Scientist: The target is a head-tail joining protein from an unclassified Caudoviricetes phage, possibly just one domain of it. Its sequence is MISIWLNRYRTGKLVRNYVKIHHLPRIGEELLMTDQRYRITDIVHEAVDDVGTWNTHIVVTDLGRPEW

The starting binder is a nanobody, numbered sequentially along its chain: QVQLVESGGGPVEAGGSLRLSCAASGRTSSILVMAWFRQAPGKEREFLSVLLWDTGSASIADSVKGRFTMSRDPAKITVYLQMNGLKPEDTAVYYCAASSELQDEDDGIELGNADWGQGTQVTVSS

Co-folded model of the target and the binder:
Amino acid sequence: MISIWLNRYRTGKLVRNYVKIHHLPRIGEELLMTDQRYRITDIVHEAVDDVGTWNTHIVVTDLGRPEW
Amino acid sequence: QVQLVESGGGPVEAGGSLRLSCAASGRTSSILVMAWFRQAPGKEREFLSVLLWDTGSASIADSVKGRFTMSRDPAKITVYLQMNGLKPEDTAVYYCAASSELQDEDDGIELGNADWGQGTQVTVSS
Repeated sequence: MISIWLNRYRTGKLVRNYVKIHHLPRIGEELLMTDQRYRITDIVHEAVDDVGTWNTHIVVTDLGRPEW
Repeated sequence: QVQLVESGGGPVEAGGSLRLSCAASGRTSSILVMAWFRQAPGKEREFLSVLLWDTGSASIADSVKGRFTMSRDPAKITVYLQMNGLKPEDTAVYYCAASSELQDEDDGIELGNADWGQGTQVTVSS
């Protein structure tokens, strides 16, 4: 499990959720979380200090609800 | 469920300092973030600070930036709120929260399914 910032836009505003996920996904993959589909468009690794602490940001596009 | 016990509140003179503590127990492996809020009489609950448990990184609300800092002791599963330069308007009940969900928007911070402490009273006299 890894902790990441999930970044998405909702009505033009940036919304960030801090969540745990099983694996770091790749750009172009889809996340299905609860009842919502997302496409991964960017992955950003941010160094937050000089001693090896990092934040991972995953940027997504909202694809809507699953059709099933 | 996470049980939270706050301590360190009390009366203090304006310009003074206090350090609040919040110790977590129970299902502490579910903790993703810990946070401090406060509520003054007749006002809505105000976000003060949130700490990401995995990294120890903390964010402070603009209204108290420069005066308040948040930190943790991972061995004791405890967070602290150091409050300096206290003013009468800081008088409130201070609450600790723990959550497995954090949403950050331009409009504020939301904790999903948070466990809350009982609160500790801080009273700043002039």

Where does it sit?

Colleague: Mostly against the target's strands, around W5 and the stretch from K13 to K20. All structures and effects here are a model's predictions, plausible but unmeasured.

Scientist: Binder Q103, in CDR3, hydrogen-bonds to target R8 and N17, and both it and E105 touch target V15. Is Q103Y+E105T likely to harm binding?

Colleague: No, it is likely neutral, so the starting design remains our reference. The variant's placement is too uncertain to explain why.

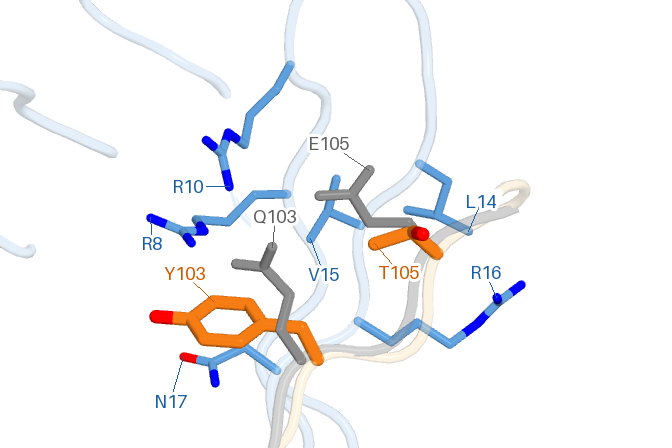
Q103Y+E105T near target R8, V15 and N17, with old side chains gray, new ones orange and target residues blue. Each close-up shows one of several predicted models, with close polar atoms joined by dashes; the description keeps to bonds found in a majority of the models.

Scientist: Binder L52, in CDR2, rests against target W5 and Y18. Does L52T favour or disfavour complex formation?

Colleague: Neither, in the prediction. Its contacts are unclear, but a small, uncharged side chain seems tolerable beside these rings.

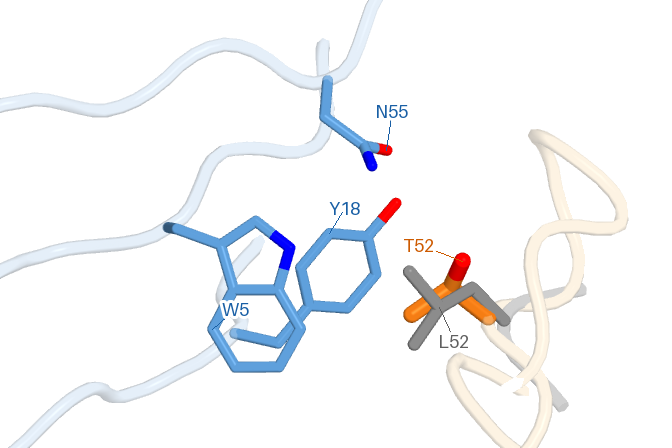
L52T near target W5 and Y18.

Scientist: Is L52E, beside those same rings, enhancing, neutral or detrimental?

Colleague: Detrimental to predicted affinity. No reliable pose emerges, though burying a carboxylate against aromatic rings would plausibly be costly.

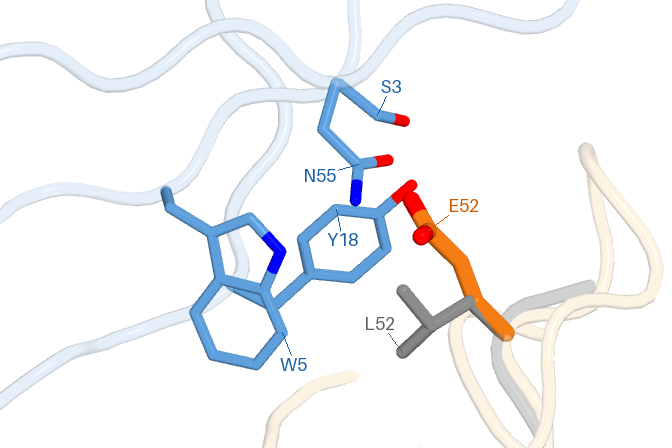
L52E, laid onto the earlier design's pose, near target W5 and Y18.

Scientist: Binder D107, in CDR3, forms a salt bridge with target K13. What does D107Y do?

Colleague: Predicted affinity holds steady. Tyrosine's position is uncertain, but it cannot make that bridge, which suggests the bridge is dispensable.

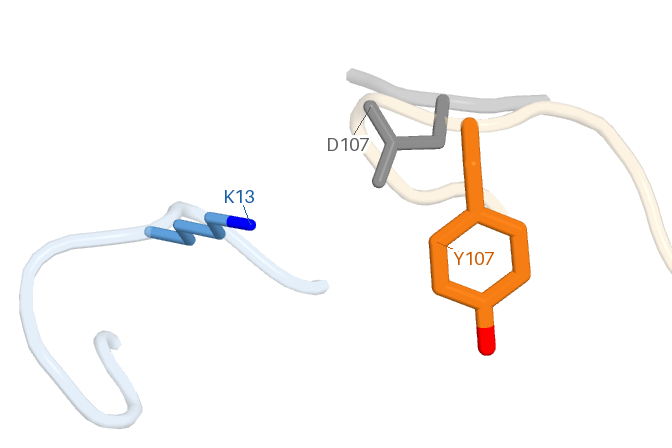
D107Y near target K13.

Scientist: Binder T55, in CDR2, touches target T53. Does T55I make a weaker binder?

Colleague: A stronger one, the model predicts, and it becomes the reference. Isoleucine keeps T53 and also reaches target N55, probably because it offers more nonpolar surface.

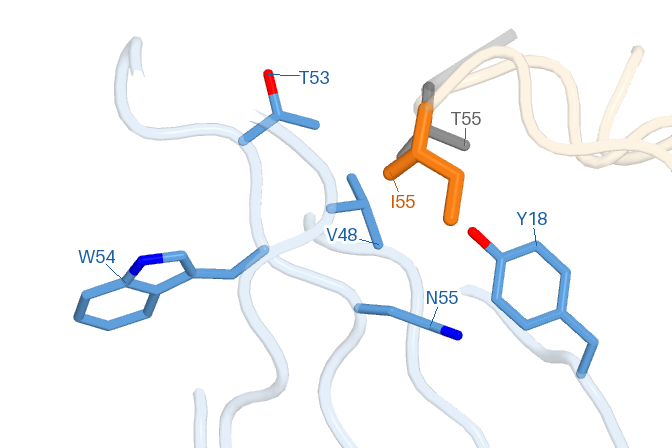
T55I near target T53 and N55.

Scientist: Binder D104, in CDR3, touches target W5 and R16, making both a salt bridge and a backbone hydrogen bond with R16. Is D104L likely to be harmful?

Colleague: No, likely neutral, so the reference stays. Leucine loses the bridge but keeps the packing and backbone bond, which may matter more than charge.

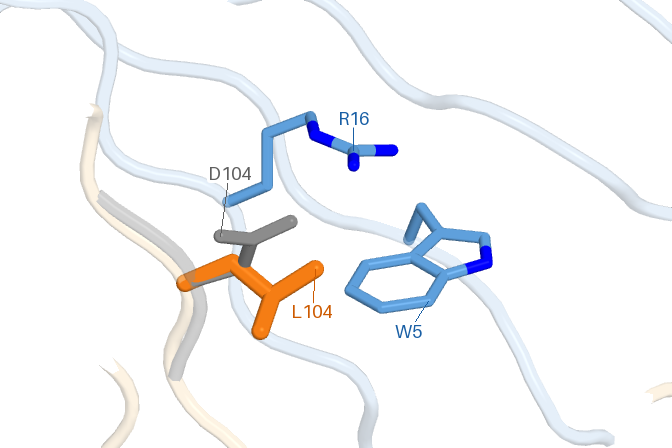
D104L near target W5 and R16.

Scientist: Binder D54, in CDR2, hydrogen-bonds to target S3, while E101, in CDR3, grazes target Y18. Is the complex favoured by D54Y+E101M?

Colleague: It is strongly disfavoured in the model, with no dependable pose. Losing the S3 bond could contribute, but neither replacement can be singled out.

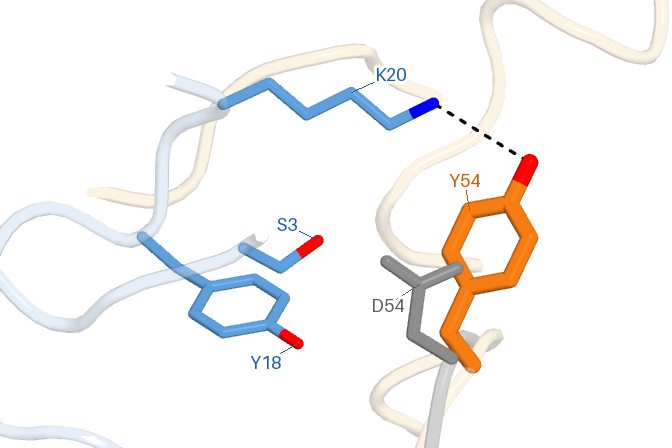
D54Y near target S3, Y18 and K20.

Scientist: Binder L102, in CDR3, lies against target W5 and Y18 and hydrogen-bonds to Y18 backbone to backbone. D104 pairs likewise with R16. How would you classify L102I+D104Y?

Colleague: Severely detrimental to predicted affinity. The pose is unresolved; isoleucine's branching or tyrosine's bulk might disturb the backbone pairing.

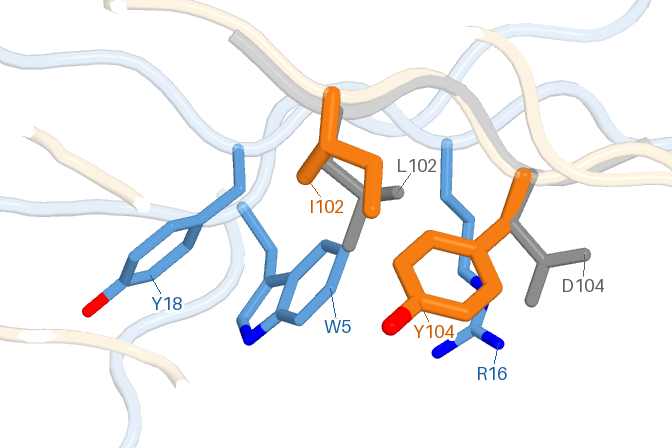
L102I+D104Y near target W5, R16 and Y18.

Scientist: In CDR1, binder S30 has no lasting contact, and L32 touches target Y18, V19 and K20. What follows from S30P+L32A?

Colleague: Predicted affinity rises, giving a new reference. P30 meets target M1 and K20, while A32 keeps only Y18. Binder D54 gains a salt bridge with K20, and E101 hydrogen-bonds to N17 and touches V19. Binder L102 loses its packing against W5 and Y18, and D104 its packing against R16. A stiffer loop with less bulk may seat differently, but the credit belongs to the pair.

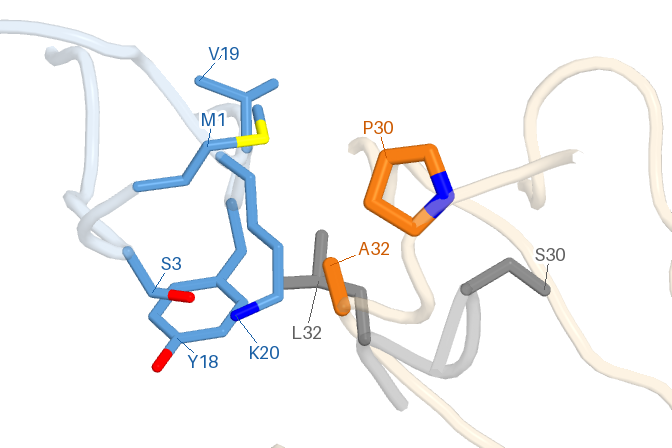
S30P+L32A near target M1, Y18, V19 and K20.

Scientist: Binder I55 now touches target Y18 and N55. Does reverting it with I55T weaken binding?

Colleague: Yes, it is predicted to be weaker, so isoleucine stays. Threonine trades both contacts for target T53, again suggesting that nonpolar reach helps.

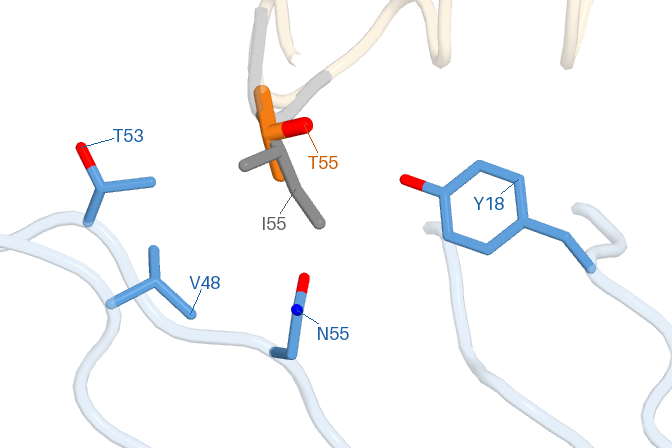
I55T near target Y18, T53 and N55.

Scientist: Binder L52 still lies against target W5 and Y18. Is L52R likely to be harmful?

Colleague: Yes, likely very harmful. Arginine can stack on aromatic rings, but the model finds no convincing placement. Its charge and length may both fit poorly.

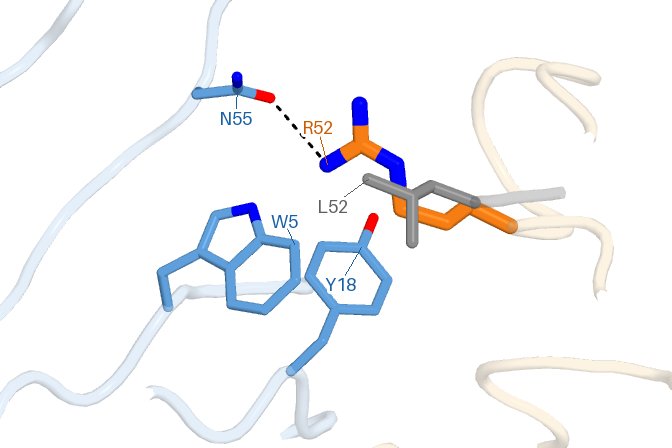
L52R near target W5 and Y18.

Scientist: Binder L102 currently holds just its backbone bond to target Y18. Does L102V favour the complex?

Colleague: The prediction disfavours it. The bond survives, so the contacts don't explain the loss. Valine branches near the backbone, like the isoleucine in the earlier pair, and that shape may be unsuitable.

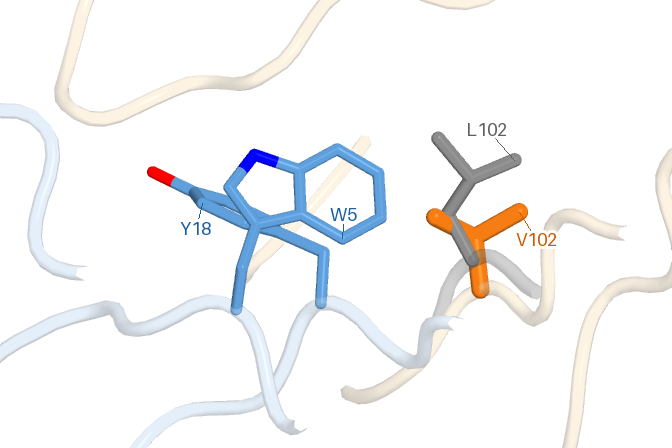
L102V near target W5 and Y18.

Scientist: How would you classify L52K, replacing the leucine against target W5 and Y18?

Colleague: Highly detrimental in the model, without a trustworthy pose. With threonine tolerated and glutamate, arginine and lysine all unfavourable, this spot seems to reject long, charged side chains.

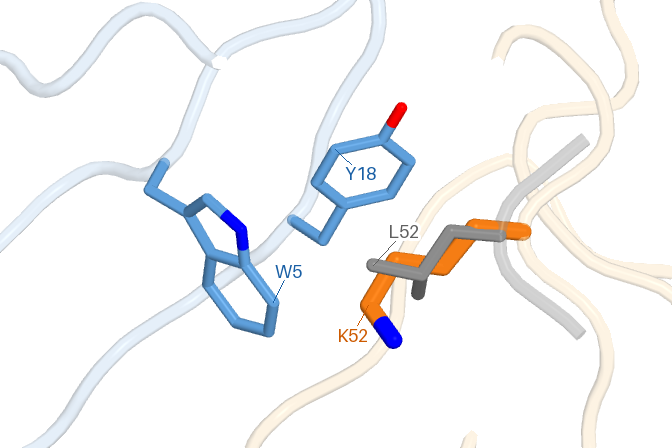
L52K near target W5 and Y18.

Scientist: What happens with I55K, where the binder touches target Y18 and N55?

Colleague: Predicted affinity falls. Lysine hydrogen-bonds to the backbone of target W54, binder I31 gains a backbone hydrogen bond to K20, and L102 regains Y18 packing. These apparently cannot make up for isoleucine's lost contacts.

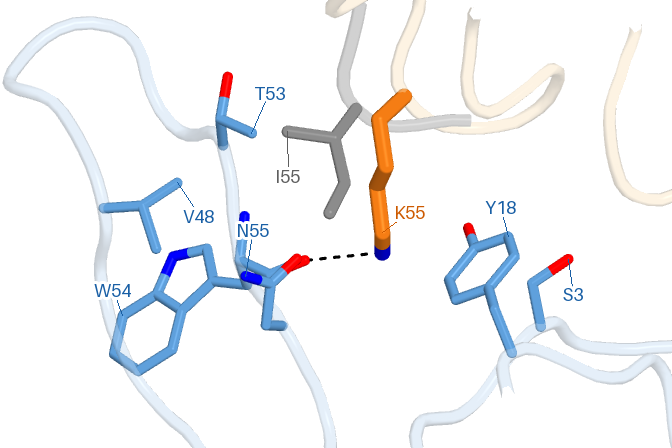
I55K near target Y18, W54 and N55.

Scientist: Binder G112, in CDR3, makes no consistent contact. Does G112L weaken binding?

Colleague: It is expected to strengthen it, and becomes the reference. Leucine only brushes target N17, but binder L102 recovers its packing against Y18. Replacing a flexible glycine may steady the loop.

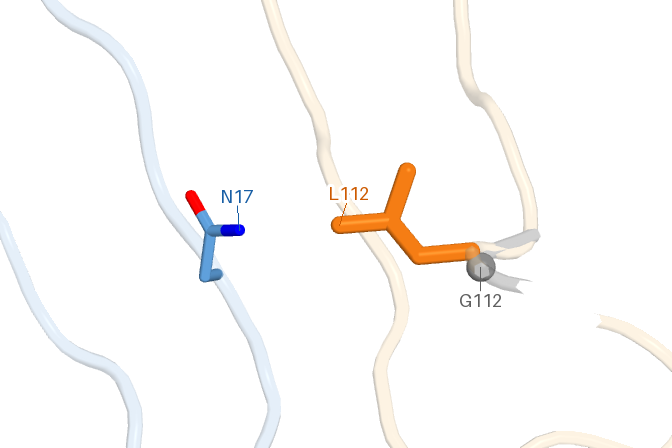
G112L near target N17.

Scientist: Binder E101 hydrogen-bonds to target N17 and packs against N17 and V19. Is E101N likely to be harmful?

Colleague: No, likely beneficial, and it is carried forward. Asparagine keeps the hydrogen bond and V19 contact, though not the N17 packing, and binder A32 now reaches V19. A shorter, neutral side chain may be easier to bury there.

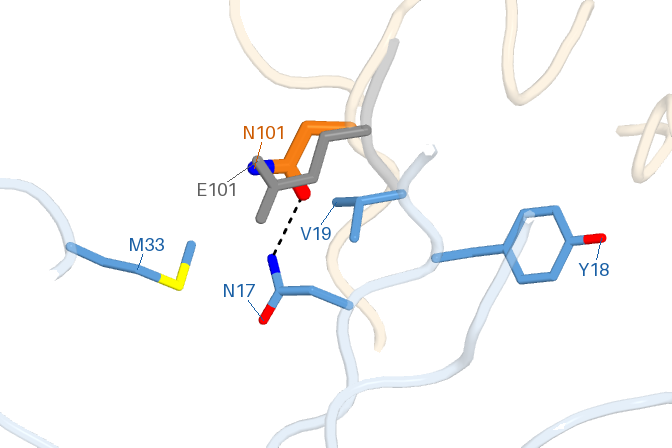
E101N near target N17 and V19.

Scientist: Binder Q103 still hydrogen-bonds to target R8 and N17 and touches V15. D104 touches W5 and has its salt bridge and backbone bond to R16. Does Q103Y+D104V favour or disfavour the complex?

Colleague: Neither, by prediction, so the reference stands. Y103 retains only V15, while V104 keeps W5 and the backbone bond. The lost polar contacts seem dispensable, though the replacements could offset each other.

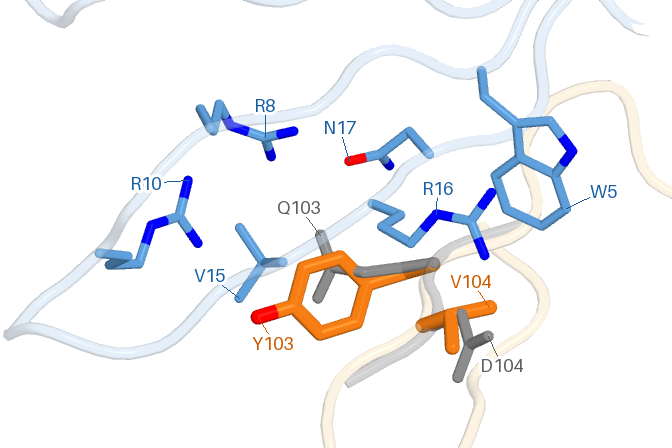
Q103Y+D104V near target W5, R8, V15, R16 and N17.

Scientist: Which design comes out best overall?

Colleague: The one carrying S30P+L32A+T55I+E101N+G112L. Its predicted binding is far better than the starting design's, with moderate confidence in the interface. Its sequence is QVQLVESGGGPVEAGGSLRLSCAASGRTSPIAVMAWFRQAPGKEREFLSVLLWDIGSASIADSVKGRFTMSRDPAKITVYLQMNGLKPEDTAVYYCAASSNLQDEDDGIELLNADWGQGTQVTVSS

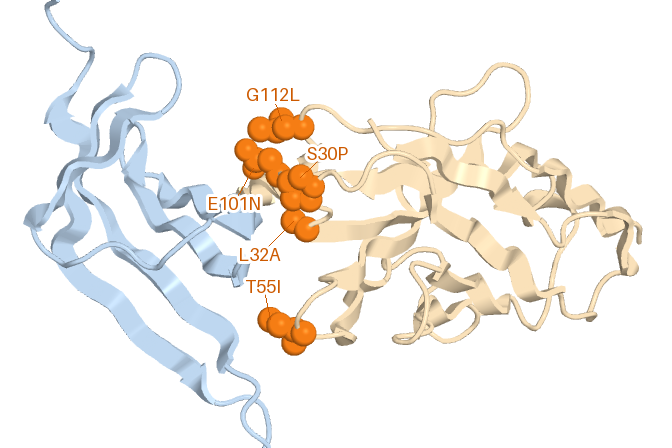
The whole final complex, with the target pale blue, the binder pale orange and side chains that differ from the start as orange spheres.

Scientist: So what does this target want from a binder?

Colleague: The predictions favour backbone pairing from binder positions 102 and 104 to target Y18 and R16, with nonpolar side chains around W5 and Y18. That means leucine at 102, an uncharged residue such as leucine at 52, and isoleucine at 55. They also favour proline at 30 together with alanine at 32, asparagine at 101 facing target N17, and leucine at 112. Binder D54, which engages target S3 and K20, seems worth keeping, although it is never changed alone.

Binder positions 103, 104, 105 and 107 look more forgiving, and the salt bridges to target K13 and R16 appear optional. The predictions argue against long, charged side chains at 52, threonine or lysine at 55, valine at 102, and the pairs D54Y+E101M and L102I+D104Y.